# A nanobody against a bacterial VapC toxin

The starting design is a nanobody set against a VapC family toxin from a bacterial type II toxin-antitoxin system. Its CDR2 lies along the target's C-terminal stretch, CDR3 rests on neighbouring helices, and CDR1 reaches toward both. All structures and binding effects here are computed, and none is measured.

Target sequence: MRLLLDTVAFIWLVDGNTRLVESARAAITDPANELYLSAASAWEIAIKYELGRLRLRVPPHEYVVEQRRLHRINSLPITEESTLQVGKLPGLHRDPFDRILVAQAIVEGLTIVTSDRLVSMYPVRVIW

Starting nanobody: QVQLQESGGGLVQPGGSLRLSCAASGSISSFRFMGWYRQDPGKGRELVALIFQDGYIKYAGSVKGRFTISRDNAKNTVYLEMSSLKPEDTAVYYCNALRLTGGRLFDTFWGQGTQVTVSS

Modelled complex:
């Protein structure tokens, strides 16, 4: 499978947090699976850190790059095409980070690792 | 431009069954997904069931175990078998599909909708 981690799944993976359920962790650690983290998630981490809503031991630019490398996670850039196509999605919720993840997953044929019920209402495959 | 045509809607009593069909004007084997959303007046469209290109099937929790989605690639048609219908299932049902186009773009397609009414 080709997996796109949402922001929370990435953070919990890095922290060793048990809120990342065993089925999600097993999918992420399976060497047959390709892993991706969107630049949108990196941006969300940077914003939450700046606002004091996310505590990190190192700055976001060190945290994201190093933890992606350690966990074999590829960076997925945001393209103009994916951003402009967000409006073609059903208007189910308003979180722009989630909507861009959905658009990217459709274009790239990715399965999203997420516990978010609102994301699961979009036309994407999800696992948790 | 792909055209989607729904059929099979109608009036049914609670506990009844209906079969919806969605015929595409072209091949459906290349669609990223195809399936069904539904909408009450003045509300947003709600996912019902989708079948993905690789055969993965997704259901909304409210219909799981009662509805079955299937496809026939030779007929370019997707079906929704609805059973144990409830008044809450009353809605306009829209066929929806998505296909990738060149340049990492995609097109979405919607049918005109078919009314399903569940009342005694």
């Amino acid at each position: 499978m080709r997996l796109l981690l949402d922001t929370v799944a990435f953070i919990w993976l890095v922290d060793g947090n048990t809120r990342l359920v065993e089925s999600a962790r097993a999918a992420i650690t399976d060497p047959a699976n390709e892993l991706y983290l969107s630049a949108a998630s990196a941006w969300e981490i940077a914003i939450k850190y700046e606002l004091g809503r996310l505590r990190l031991r190192v700055p976001p630019h060190e945290y994201v790059v190093e933890q992606r490398r350690l966990h074999r996670i590829n960076s997925l850039p945001i393209t103009e095409e994916s951003t402009l196509q967000v409006g073609k999605l059903p208007g189910l919720h308003r979180d722009p980070f989630d909507r861009i993840l959905v658009a990217q997953a459709i274009v790239e044929g990715l399965t999203i690792v997420t516990s978010d019920r609102l994301v699961s209402m979009y036309p994407v495959r999800v696992i948790w | 431009q792909v055209q989607l045509q729904e059929s099979g809607g109608g009036l049914v009593q609670p506990g009844g069954s209906l079969r919806l069909s969605c015929a595409a004007s072209g091949s459906i084997s290349s669609f990223r997904f195809m399936g069904w959303y539904r909408q009450d007046p003045g509300k947003g469209r709600e996912l019902v069931a989708l079948i993905f290109q690789d055969g993965y099937i997704k259901y909304a929790g409210s219909v799981k175990g009662r509805f079955t989605i299937s496809r026939d690639n030779a007929k370019n048609t997707v079906y929704l078998e609805m059973s144990s219908l409830k008044p809450e299932d009353t809605a306009v049902y829209y066929c929806n599909a998505l296909r990738l186009t060149g340049g990492r773009l995609f097109d979405t397609f919607w049918g005109q909708g078919t009314q399903v009414t569940v009342s005694s």

Numbering runs sequentially along each chain, without an antibody scheme. Replacements are always in the binder, and each candidate is built on the running best.

## CDR3 and its neighbours

Binder F33 packs on target P123, L100 grazes target I106 and V107, and L105 lies against target E81 and Q85. Does binding drop with F33W/L100F/L105D?

Prediction: Yes, it drops. W33 and F100 pack on target I106, and D105 forms a salt bridge with target K88. Lost hydrogen bonds from binder R32 and R104 may outweigh these gains, though no replacement can be singled out.

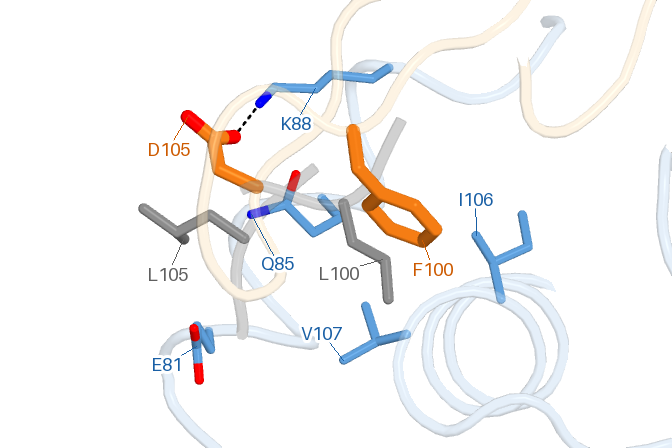
L105D and L100F near target E81, Q85, K88, I106 and V107, with old side chains gray, new ones orange and target residues blue. Only one of the repeated predictions is pictured each time, with dashes for its possible hydrogen bonds; the text goes by what most predictions agree on, which may be fewer bonds.

Binder D107 only brushes target K88. Is D107E likely to gain or lose affinity?

Prediction: Likely to gain, so it becomes the running best. E107 makes no lasting contact, but binder F106 now reaches target L89 and A103, and binder L100 meets target V107. The benefit may come from how the loop settles.

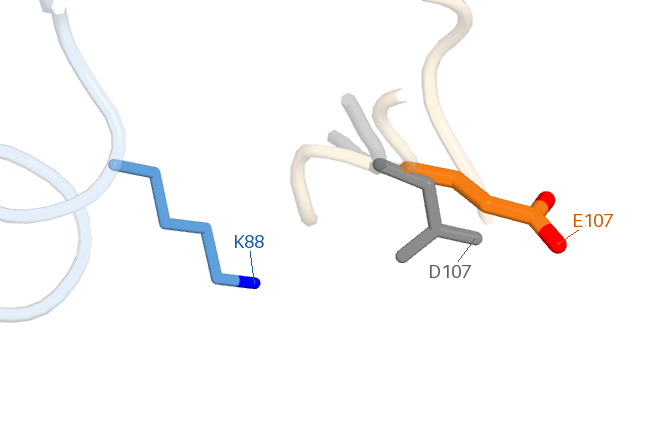
D107E beside target K88.

Binder F106 packs among target Q85, K88, L89, A103, I106 and V107, while its backbone hydrogen-bonds to Q85 and K88. Should F106Y bind worse than the running best?

Prediction: Yes, worse. Tyrosine hydrogen-bonds to the backbone of target Q85 but loses L89 and A103. This largely nonpolar pocket may accommodate a hydroxyl poorly.

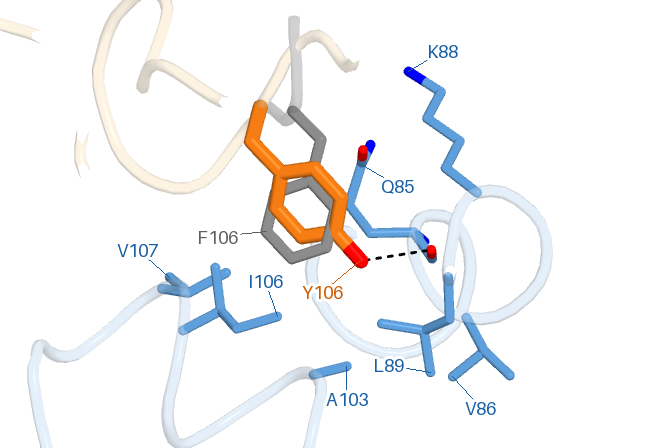
F106Y among target Q85, K88, L89, A103, I106 and V107.

## The C-terminal stretch and the helical pocket

Binder R32 hydrogen-bonds to the backbone of target I106 and V107, F33 rests on target P123, and K58 bonds to the backbone of target S120, Y122 and V124. Does R32Y/F33T/K58R weaken binding?

Prediction: No, binding climbs, and all three replacements carry forward. Y32 packs on target I106 and bonds to the backbone of target R125, while T33 keeps P123. R58 retains lysine's partners and adds packing on target V126, and binder Y37 and L47 engage target M121. Arginine's broad tip plausibly suits backbone carbonyls, but the credit belongs to the set.

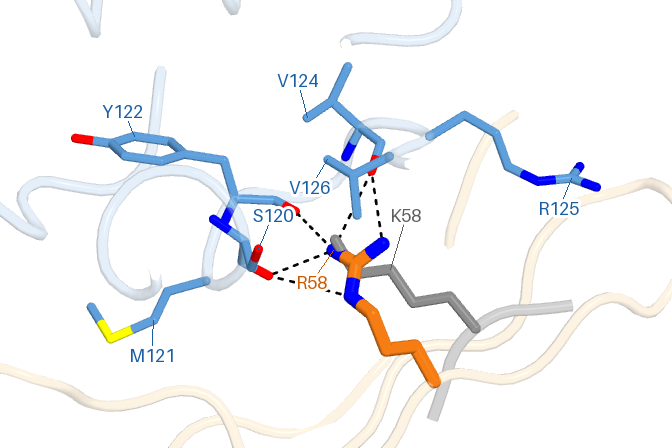
K58R beside target S120, Y122, V124 and V126.

Binder F52 packs on target V124 and R125, Y56 also meets R125, and F106 fills its pocket. Would F52M/Y56L/F106L gain or lose affinity?

Prediction: It probably loses. M52 keeps only R125, L56 scarcely reaches it, and L106 gives up target L89, A103 and V107. The aliphatic side chains seem to cover less surface than the rings did.

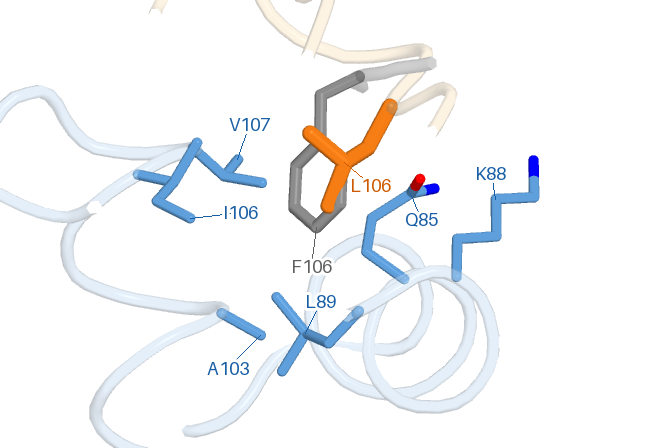
F106L among target Q85, K88, L89, A103, I106 and V107.

Binder F106 still spans the pocket from target Q85 to V107. With Y32, T33 and R58 in place, should F106Y bind worse than the running best?

Prediction: Yes, worse. This time tyrosine keeps all the packing and adds a bond to the target Q85 backbone, so contacts do not explain the loss. The cost of stripping water from the hydroxyl could account for both tyrosine results.

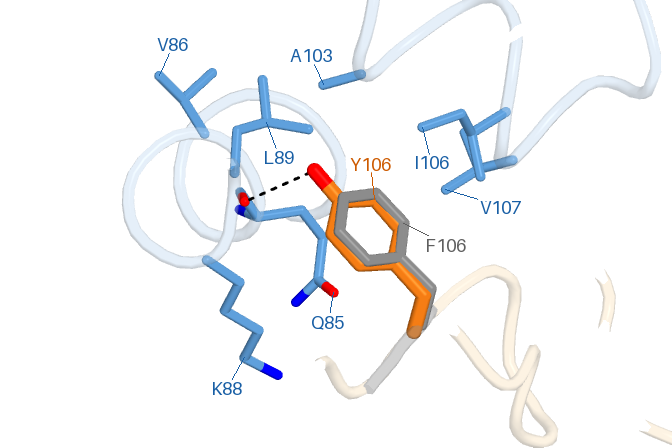
F106Y with target Q85, K88, L89, A103, I106 and V107.

Binder Y32 links packing on target I106 with a bond to the target R125 backbone. Does binding fall with Y32W?

Prediction: Yes, it falls. Tryptophan loses both interactions and merely skims target P123. The bulkier ring, lacking a hydroxyl, apparently cannot bridge the same gap.

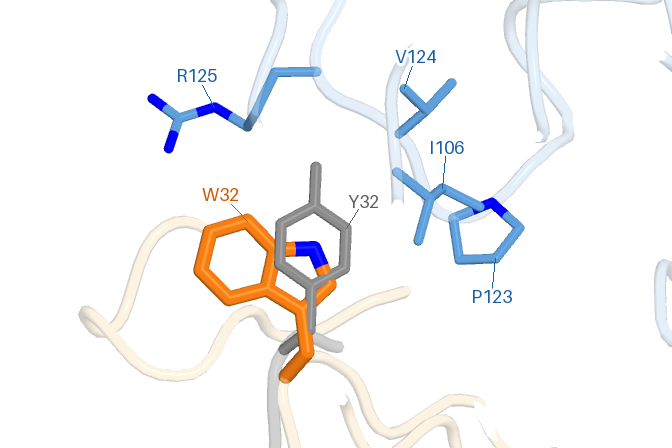
Y32W near target I106, P123 and R125.

Binder F52 lies on target V124 and R125. Is affinity likely to rise or fall with F52E?

Prediction: Likely to fall sharply. Glutamate forms a salt bridge with R125 but leaves V124, and binder Y32 and L100 slip off target I106. A charge pair appears to be a poor substitute for aromatic cover here.

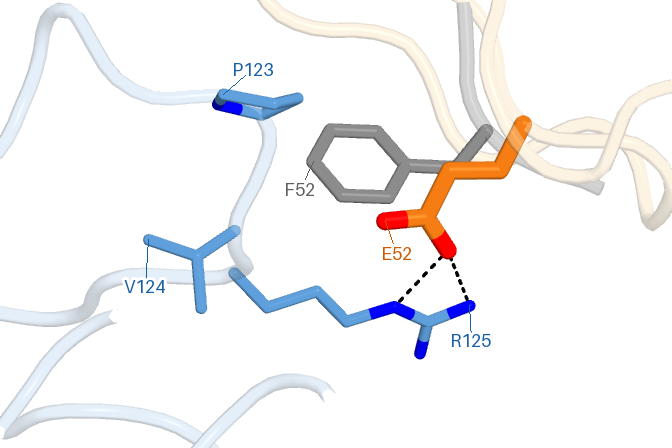
F52E beside target P123, V124 and R125.

Binder T33 touches target P123, D54 forms a salt bridge with target R125, and F106 occupies the pocket. Should T33R/D54N/F106W bind worse than the running best?

Prediction: Yes, far worse. No reliable pose emerges, so new contacts cannot be read. Crowding and the loss of aspartate's charge are both possible causes.

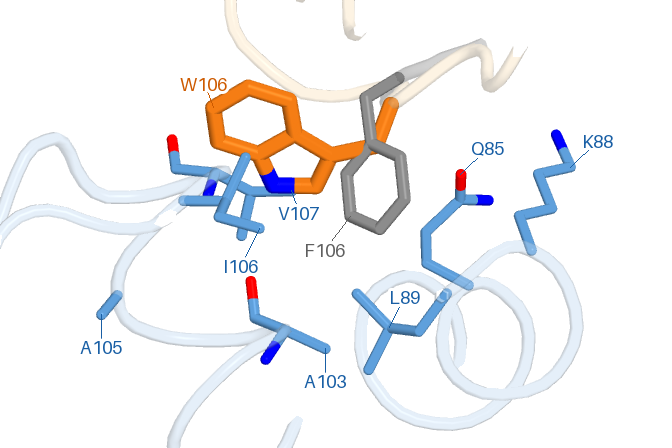
F106W, laid onto the earlier design's pose, among target Q85, K88, L89, A103 and I106.

Binder Y32 bridges target I106 and R125, T33 meets target P123, and D54 pairs with R125. Does binding drop with Y32T/T33Y/D54S?

Prediction: Yes, steeply. Y33 keeps P123, but T32 finds no stable partner and S54 hardly reaches R125. Losing the tyrosine bridge and the salt bridge together probably contributes.

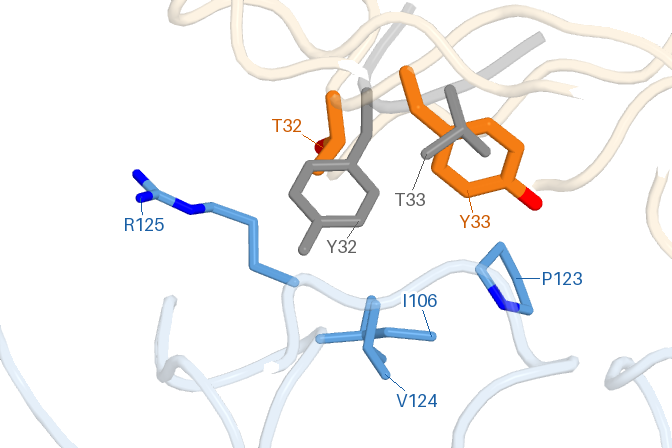
Y32T and T33Y near target I106, P123 and R125.

Binder R58 grips the target's C-terminal backbone, L98 packs on target I106 and P123, and F106 sits in the pocket. Would R58N/L98A/F106Y gain or lose affinity?

Prediction: It likely loses heavily, and its placement on the target is uncertain. F106Y is already unfavorable alone, and the shorter side chains at 58 and 98 may fall short of their partners.

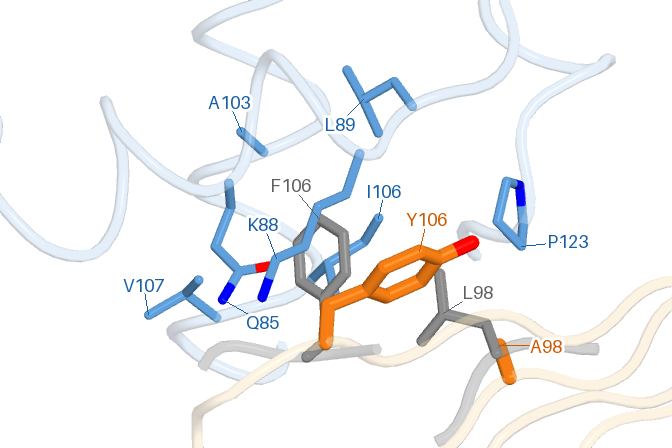
F106Y and L98A near target Q85, K88, I106 and P123.

## Along CDR3

Binder R104 forms a salt bridge with target E108. Should R104I bind worse than the running best?

Prediction: No, about the same, and the running best stays. Isoleucine packs on target E81, while binder L105 loses E81 and Q85. The salt bridge seems dispensable, or else new packing offsets its loss.

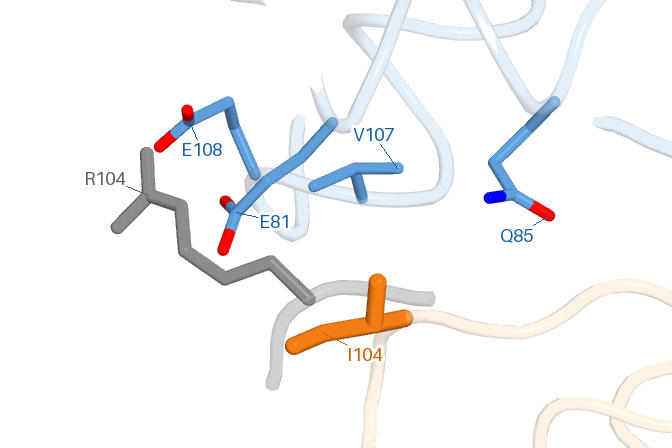
R104I near target E81, Q85 and E108.

Binder L105 rests on target E81 and Q85. Does L105P weaken binding?

Prediction: Yes, binding drops. Proline makes only glancing contact with either, and binder F106 loses target A103. Its short, rigid ring probably reduces reach and constrains the loop.

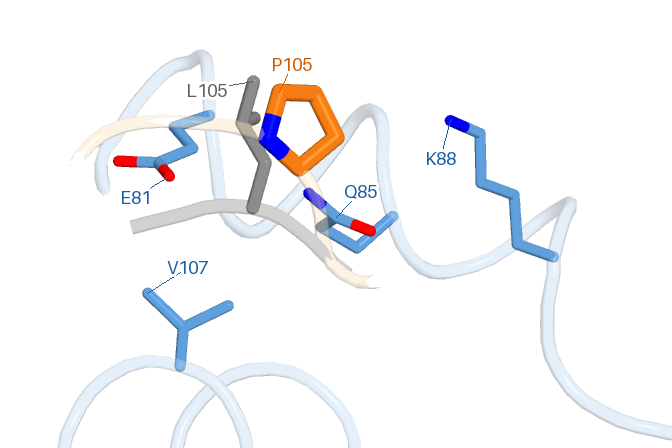
L105P beside target E81 and Q85.

Binder F52 covers target V124 and R125, L105 meets target E81 and Q85, and T108 bonds to the target K88 backbone. Is F52S/L105A/T108A likely to gain or lose affinity?

Prediction: Likely to lose a great deal. Each smaller side chain only grazes the target, suggesting that too much packing and hydrogen bonding goes at once.

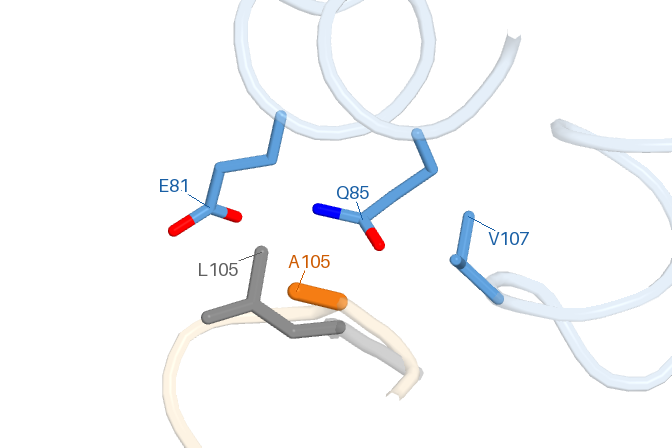
L105A near target E81, Q85 and V107.

Binder R99 has no steady contact with the target. Should R99A bind worse than the running best?

Prediction: No, better, and it is kept. Alanine makes no lasting contact either, but binder L105 shifts from target E81 onto L84 and K88, and binder E107 meets K88. Binder R104 loses its salt bridge. Removing the long, charged side chain may let CDR3 settle more favorably.

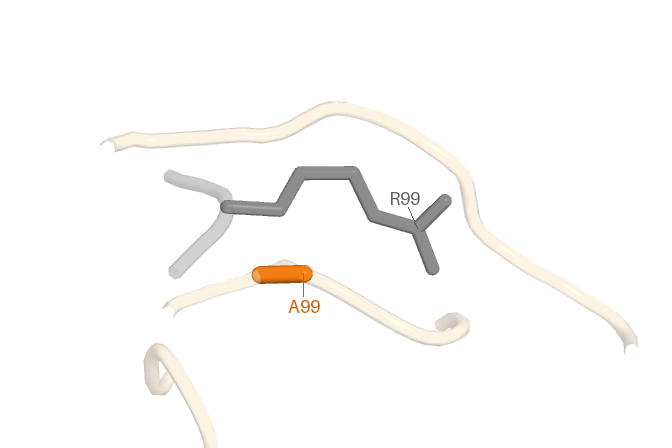
R99A, with no target residue close enough to be drawn.

## The whole interface

The best design overall carries R32Y/F33T/K58R/R99A/D107E. It has a confidently modelled interface and is predicted to bind far better than the start.

Final nanobody: QVQLQESGGGLVQPGGSLRLSCAASGSISSFYTMGWYRQDPGKGRELVALIFQDGYIRYAGSVKGRFTISRDNAKNTVYLEMSSLKPEDTAVYYCNALALTGGRLFETFWGQGTQVTVSS

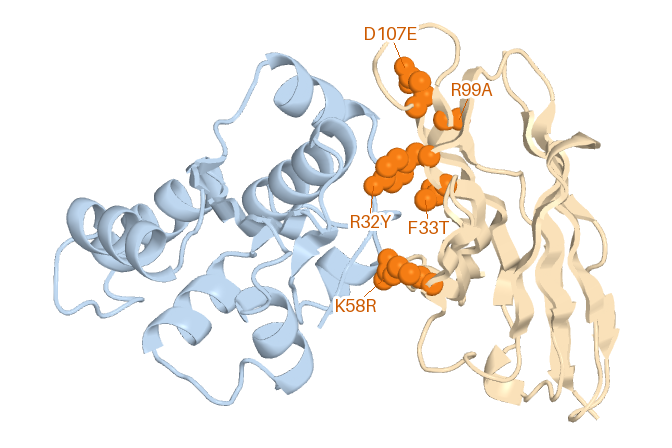
The final complex, with the target pale blue, the binder pale orange and side chains that differ from the start as orange spheres.

Along the target's C-terminal stretch, the predictions favor phenylalanine at binder 52, covering target P123, V124 and R125. With less direct evidence, they also favor aspartate at binder 54 opposite R125 and arginine at 58 against the target backbone. Toward the helices, they favor binder Y32 and F106 against target I106, and binder L105 against target L84, Q85 and K88.

Indirect effects appear to matter too: alanine at binder 99 helps in the models, as does glutamate at 107, which ultimately pairs with target K88. The predictions disfavor tyrosine at binder 106, tryptophan at 32, proline at 105, and trading the ring at 52 for a negative charge.